The target is coenzyme PQQ synthesis protein D (PqqD) from Spirochaetota.

Target sequence: MIKLHSGLGLSEIDGETVILDSRSGRYYALNGTGSRMLALVLEKGSVAAMLEAMSAEYDVPEDVLAKDWDTLRKELSSRNLLESGA

Starting minibinder sequence: MESEEEREIIRAFIALFIFFNRKDREDLLKALRRFKKLVKENPELGEQFKAQVSILEEIVDIFDDDGDDDFDDIESLFEDQFEIIDPGLRRRER

In silico complex, binder last:
């Protein structure tokens, strides 16, 4: 289950997502499909459901999108933007 | 919990970054004016966002002093505040 850390502020402006980490005061900007991936995984609560929706929307194979998601997830995790499994 | 006013200031600052990245001078200037107005109307929040206000004032000075590649000068102001997360999310076409 993917969830952003509770101390984050999420803003979507004109199809681009920016995360404000109030703990550090830093902003993290996502572009293009990364914004859509994050929005869908949070909305649907499932990586599988997000990949299915993205594949239909962009006409791209799910295994390609899964690699893109894994990269994005790792980047978010390395910056402590994802909820820990505590 | 951020207040609605807090969220509006944050969104206005984020809009500055987005319109800067698009090199959209007119929308960038509108976002600058909106950010300044929001800070003026919410002076207690303006102190909270003093670093962002400082960046806004430098951007205004850059546009008033019109140098070559205005957007390149502005980019450095955002580097300490924004990090772009876009590693390998480009469509891979072969």
């Amino acid at each position: 289950m993917i969830k952003l850390h509770s101390g984050l502020g999420l803003s979507e402006i004109d199809g681009e997502t920016v995360i404000l980490d109030s703990r550090s005061g830093r902003y993290y900007a996502l572009n293009g499909t990364g914004s859509r991936m994050l929005a869908l995984v949070l909305e649907k609560g499932s990586v599988a459901a997000m990949l299915e929706a993205m594949s239909a929307e962009y006409d791209v194979p799910e295994d390609v999108l899964a690699k893109d998601w894994d990269t994005l997830r790792k980047e978010l995790s390395s910056r402590n933007l994802l909820e820990s499994g505590a | 919990m951020e207040s609605e006013e807090e969220r509006e200031i944050i969104r206005a600052f984020i809009a500055l970054f987005i319109f800067f990245n698009r090199k959209d001078r007119e929308d960038l200037l509108k976002a600058l004016r909106r950010f300044k107005k929001l800070v003026k109307e919410n002076p207690e929040l303006g102190e909270q966002f003093k670093a962002q206000v400082s960046i806004l004032e430098e951007i205004v000075d850059i546009f008033d002093d019109d140098g070559d590649d205005d957007f390149d000068d502005i980019e450095s102001l955002f580097e300490d505040q924004f990090e772009i997360i876009d590693p390998g999310l480009r469509r891979r076409e072969r």

All structures and binding effects described here were computed, not measured.

The first variant carried D69A, at a binder loop position with no lasting target contact. Predicted binding was reduced, and the complex could not be modelled reliably. The contacts do not explain this, and the starting sequence remained the working design.

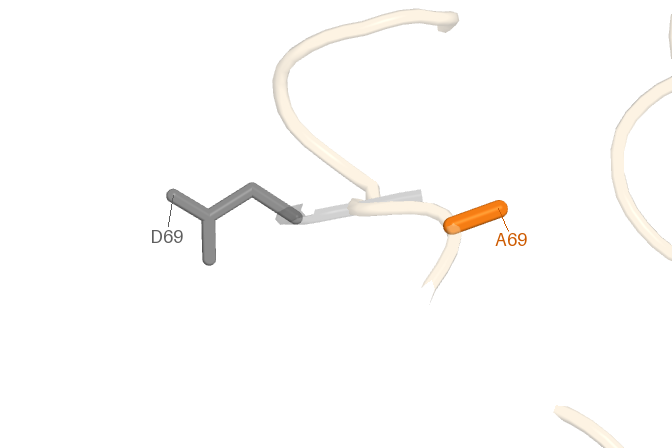
D69A is shown with the variant laid onto the earlier pose, the old side chain gray and the new one orange; target residues, blue in these close-ups, are too distant to appear. In every panel, a dashed line is a polar contact in that particular model; the text goes by what most predictions agree on, which may be fewer bonds.

I18E replaced an isoleucine in the binder's first helix that rested against target I13. This variant came out behind in the prediction and was dropped. It had no dependable binding mode, probably because a charged carboxylate is a poor partner for a hydrophobic side chain.

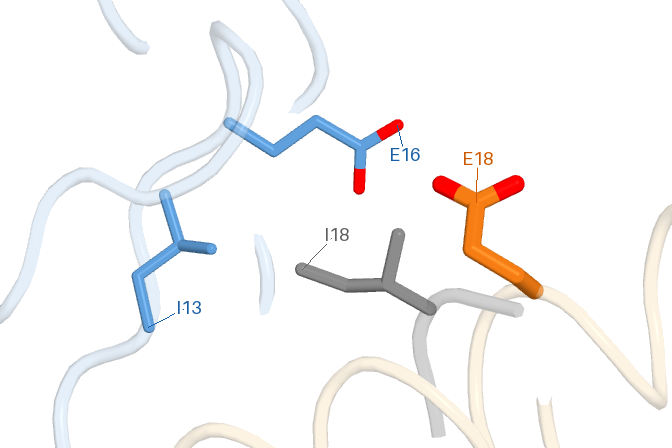
I18E is shown with target I13 and E16.

D66G and D86G removed two loop aspartates from the binder. D66 had no regular partner, and D86 only grazed target N31. Predicted binding improved, and this became the working design. G66 stayed free of the target, but the G86 backbone hydrogen-bonded to target E75. Binder P87 left target T71 for G34 and D68 and made a backbone hydrogen bond to N31, while binder L89 lost target D68. Glycine's flexibility and lack of charge may have let the loop settle against this acidic surface, although neither substitution was tested alone.

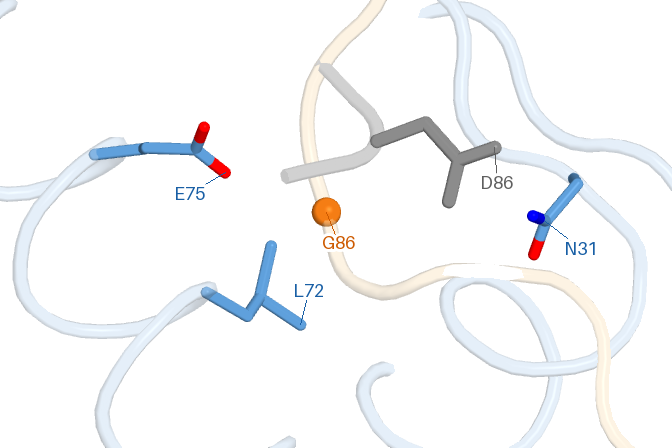
D86G is shown with target N31, L72 and E75.

The next variant combined E83W with G86W. Binder strand residue E83 made backbone hydrogen bonds with target Y27 and A29, lay against Y28 and formed a salt bridge with R79; G86 bonded to target E75. Predicted binding fell sharply, and the pair was discarded. No reliable complex emerged. The large rings may have crowded the strand and loop, and tryptophan could not preserve the salt bridge.

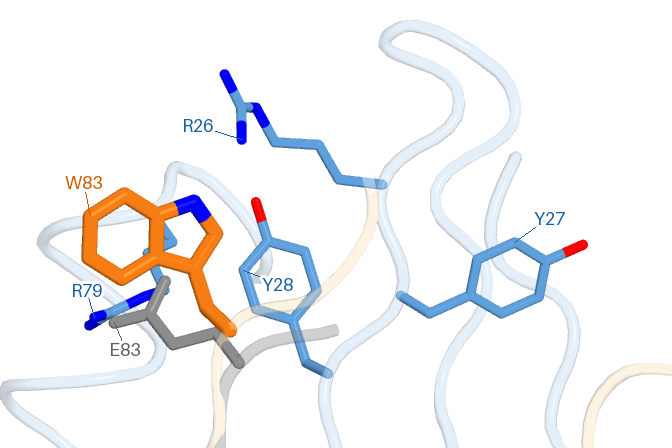
E83W is shown with target R26, Y27, Y28 and R79.

Q81L and R90M were tried together. Binder Q81, just before the strand, shared a backbone hydrogen bond with target Y27. In the tail, R90 bonded through its backbone to target T33, touched T33 and Y58, and formed a salt bridge with D68. The variant came out behind in the prediction and was not kept. The binder shifted, leaving L81 only brushing Y27 and M90 touching just T33. Lost polar anchors were a plausible cause, though either substitution could have been responsible.

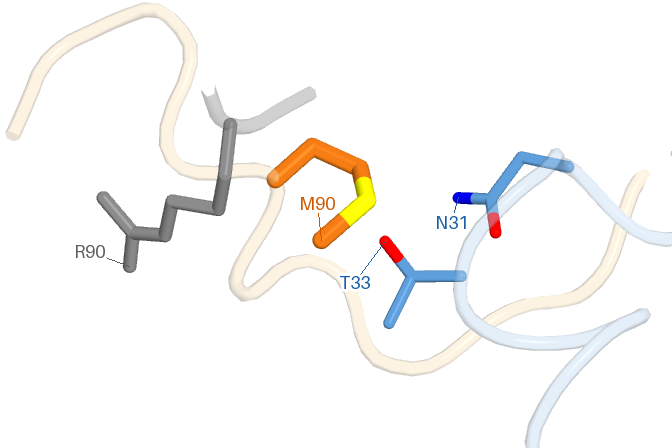
R90M is shown with target N31 and T33, the old binder laid onto the new pose.

Q81L was then paired with E83Y, changing both binder residues whose backbones bonded to target Y27. Predicted binding was greatly reduced, so the working design stood. The binder's placement was again uncertain. Like the tryptophan variant, this one suggested that position 83 disfavors a bulky, uncharged ring, but both carried a second substitution.

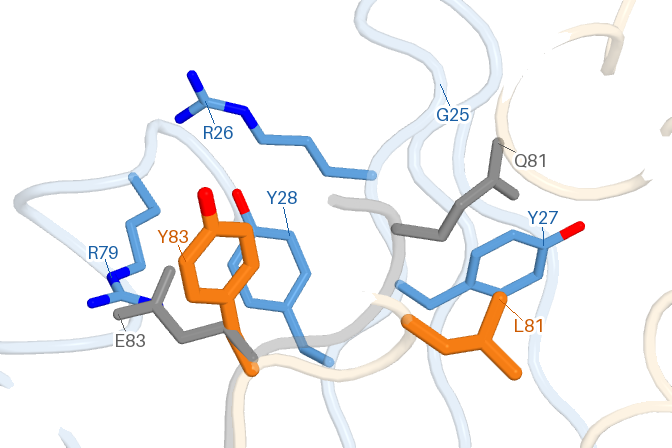
E83Y and Q81L are shown with target G25, R26, Y27, Y28 and R79.

In the variant with Q52N and R92Y, the original Q52, in the binder's fourth helix, had hydrogen-bonded to target Y27. Tail residue R92 had formed a salt bridge with target E57 and bonded to Y58, while lying near the like-charged R36. The pair came out behind in the prediction and was set aside. N52 bonded to the backbone of target G25 instead, and Y92 lay against target T33, Y58, V60 and L65, with a hydrogen bond to D68. These gains apparently did not repay the losses, which included the salt bridge and the contact of binder I14 with target Y27.

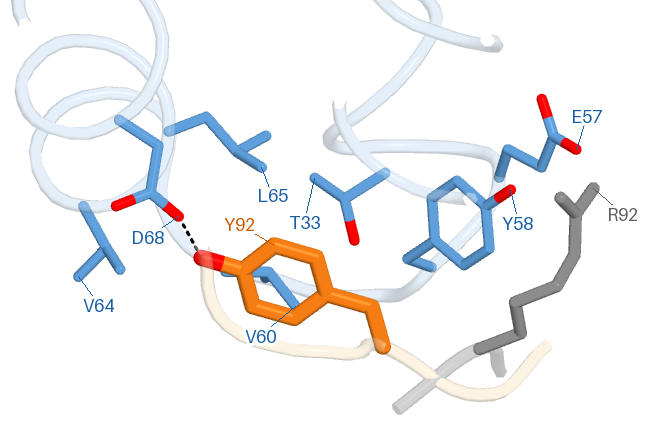
R92Y is shown with target T33, E57, Y58, V60, V64, L65 and D68.

R11Y and L89T came next. In the binder's first helix, R11 bonded to the backbone of target E12 and touched I13; loop residue L89 lay against target N31 and G32. Predicted binding was essentially unchanged, and neither substitution was adopted. Y11 kept the I13 contact, T89 hydrogen-bonded to N31, and binder E93 reached target E57 and Y58. Gains and losses seem to have balanced.

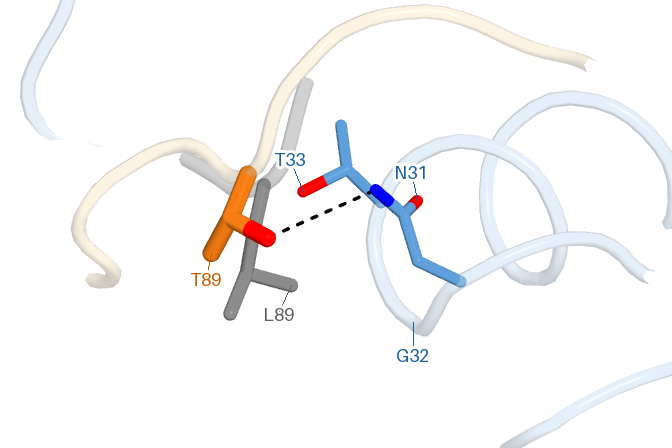
L89T is shown with target N31, G32 and T33.

R22K and E83D each preserved a charge on a shorter side chain. Binder R22, in the first helix, formed salt bridges with target D14 and E16, while E83 paired with the target strand and bridged to R79. This variant came out ahead in the prediction and became the working design. K22 kept the D14 salt bridge and added a hydrogen bond to that residue's backbone. D83 retained the strand pairing but switched its salt bridge to target R26, and binder F19 gained contact with target I13 and D14. Shorter reach may have suited these charged partners, though the credit could not be divided.

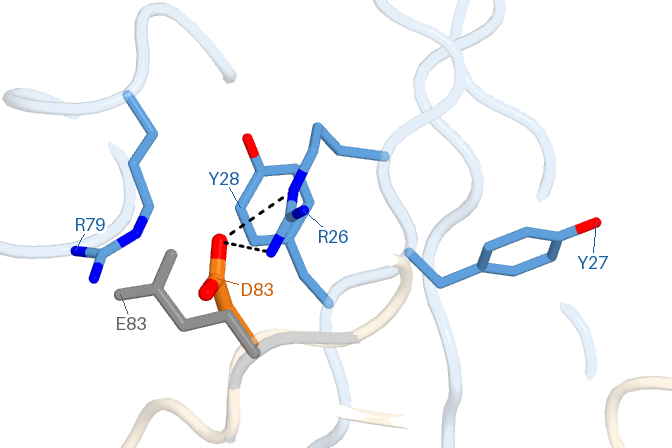
E83D is shown with target R26, Y27, Y28 and R79.

R11E and R92E reversed two binder charges, at the arginine bonded to the backbone of target E12 and the one bridging to target E57. Predicted binding was reduced, and both arginines were retained. E11 only skimmed target S11 and I13, and E92 had no persistent partner. Glutamate cannot donate arginine's hydrogen bonds and was probably repelled by the acidic residues at these sites.

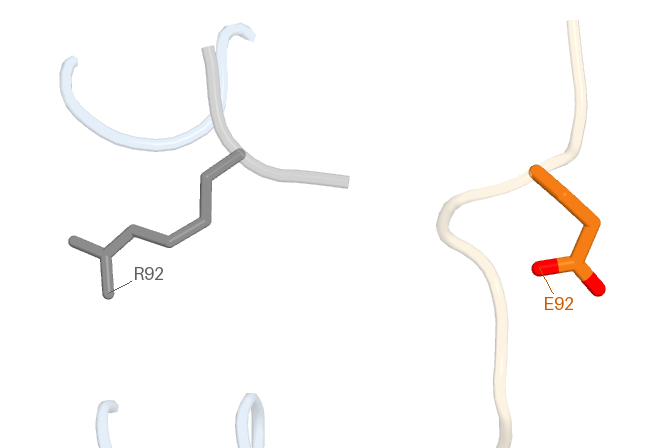
R92E is shown with the old binder laid onto the new pose and no target residue near enough to draw.

I84L altered a binder strand residue that made only glancing contact with target A29. The prediction put this variant behind, and it was dropped. L84 touched A29 just as lightly, but binder L89 lost target N31 and binder R90 lost target T33. Isoleucine's β-branched side chain favors extended backbones and may have helped orient the following loop.

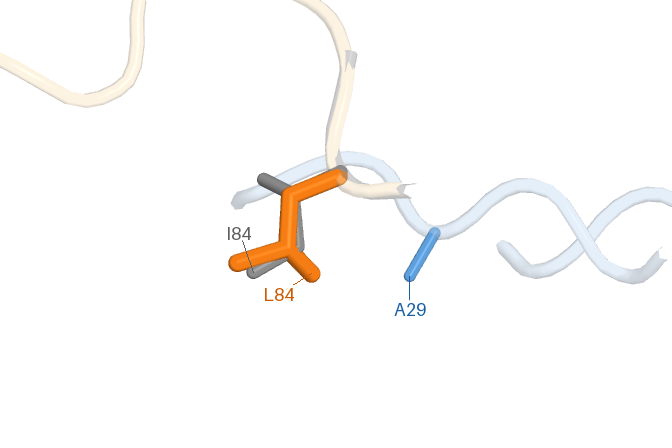
I84L is shown with target A29.

R7F was combined with Q81P. Binder R7, in the first helix, had no consistent target contact, whereas the Q81 backbone bonded to target Y27. The variant came out far behind in the prediction and was discarded. No trustworthy arrangement was found. Proline restricts the backbone and lacks an amide hydrogen, so it could have disturbed the start of the strand, but the two effects were not separable here.

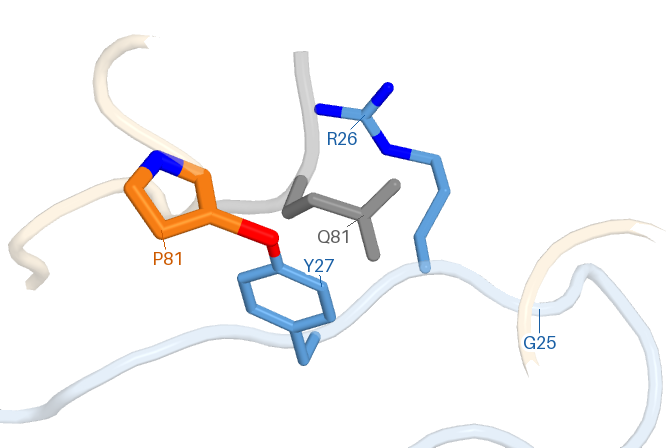
Q81P is shown with target G25, R26 and Y27.

R7F was next made alone, again replacing the binder arginine that had no regular partner. Predicted binding dropped steeply, and R7 stayed. F7 lay against target S11, L20 and Y27, while binder I10 lost L20, F13 lost Y27 and I14 lost S11. The new ring apparently displaced the helix residues that already served those sites. The previous variant's result therefore could not be assigned to proline.

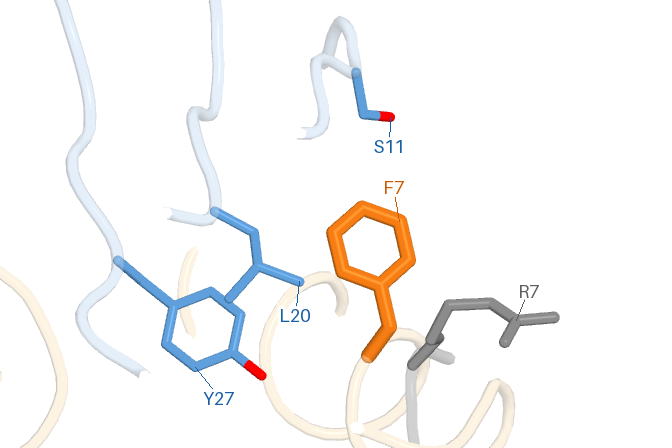
R7F is shown with target S11, L20 and Y27, the old binder laid onto the new pose.

M1S and N21R changed the binder's amino terminus and a position in its first helix, neither in sustained contact with the target. Predicted binding was improved, and both were carried into the working design. Neither new residue held a steady contact in this model, so the interface offered no direct explanation.

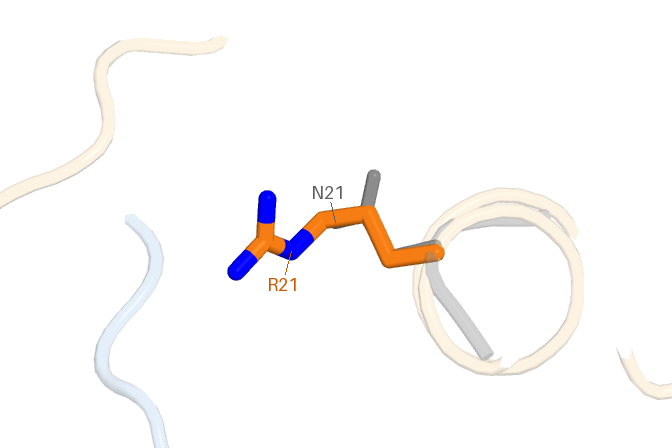
N21R is shown with no target residue close enough to draw.

R11E was tried with I85L. Binder R11 touched target I13 and bonded to the E12 backbone. I85, just past the strand, nestled among target Y28, L30, E75 and R79 and shared a backbone hydrogen bond with A29. Predicted binding was much reduced, and the variant was abandoned. L85 kept all those partners, but E11 lost its hold, and binder I14 and I18 parted from target Y27 and V18, respectively. This again suggested that a negative charge suits position 11 poorly, although leucine's different shape may have contributed.

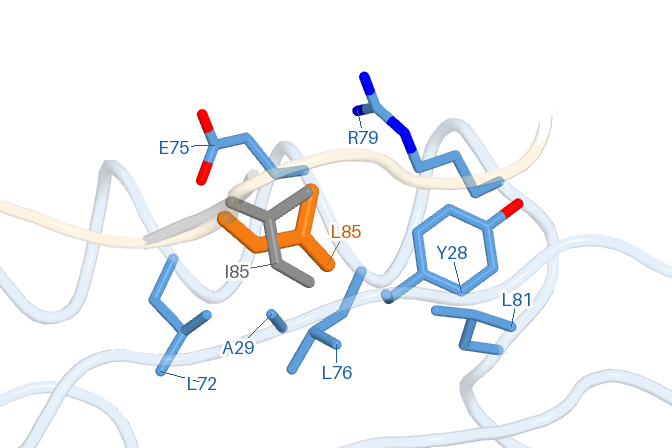
I85L is shown with target Y28, A29, L72, E75, L76, R79 and L81.

F49K replaced a binder loop phenylalanine that had no stable target contact. It came out ahead in the prediction and was kept. K49 also stayed clear of the target, while binder E93 gained contacts with target Y58 and D59. Any benefit was presumably indirect, and the contacts do not reveal how it arose.

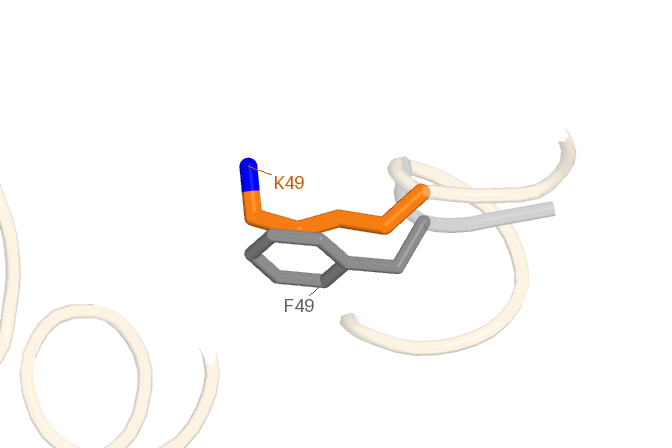
F49K is shown with no target residue within drawing range.

That variant was the best overall, carrying M1S, N21R, R22K, F49K, D66G, E83D and D86G. It came out far ahead of the start in the prediction, with a confidently modelled interface in which binder R21 now formed a salt bridge with target E16.

Final sequence: SESEEEREIIRAFIALFIFFRKKDREDLLKALRRFKKLVKENPELGEQKKAQVSILEEIVDIFDDGGDDDFDDIESLFEDQFDIIGPGLRRRER

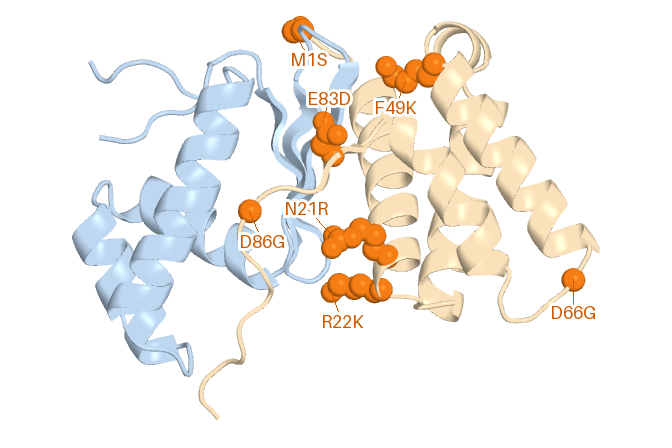
The final complex is shown with the target pale blue, the binder pale orange and the side chains that differ from the start as orange spheres.

Against this target, the predictions favor hydrophobic binder residues at I10, F13, I14 and I18 covering target I13, V18, L20 and Y27, with positive residues at 21 and 22 facing target D14 and E16. Beside this helix, they favor backbone pairing from binder positions 81, 83 and 85 to target Y27 and A29, with a short acidic side chain at 83 for target R26 and isoleucines at 84 and 85. Glycine at 86 appears to suit the loop passing target E75, and arginines at 90 and 92 complement target D68 and E57.

The predictions disfavor acidic residues at binder positions 11, 18 and 92, bulky rings at 83 and 86, and replacement of Q81, although all of these except position 18 were tested only in pairs. They also disfavor phenylalanine at 7, where new contacts came at the expense of established ones, and alanine at 69, even though that position made no steady contact with the target.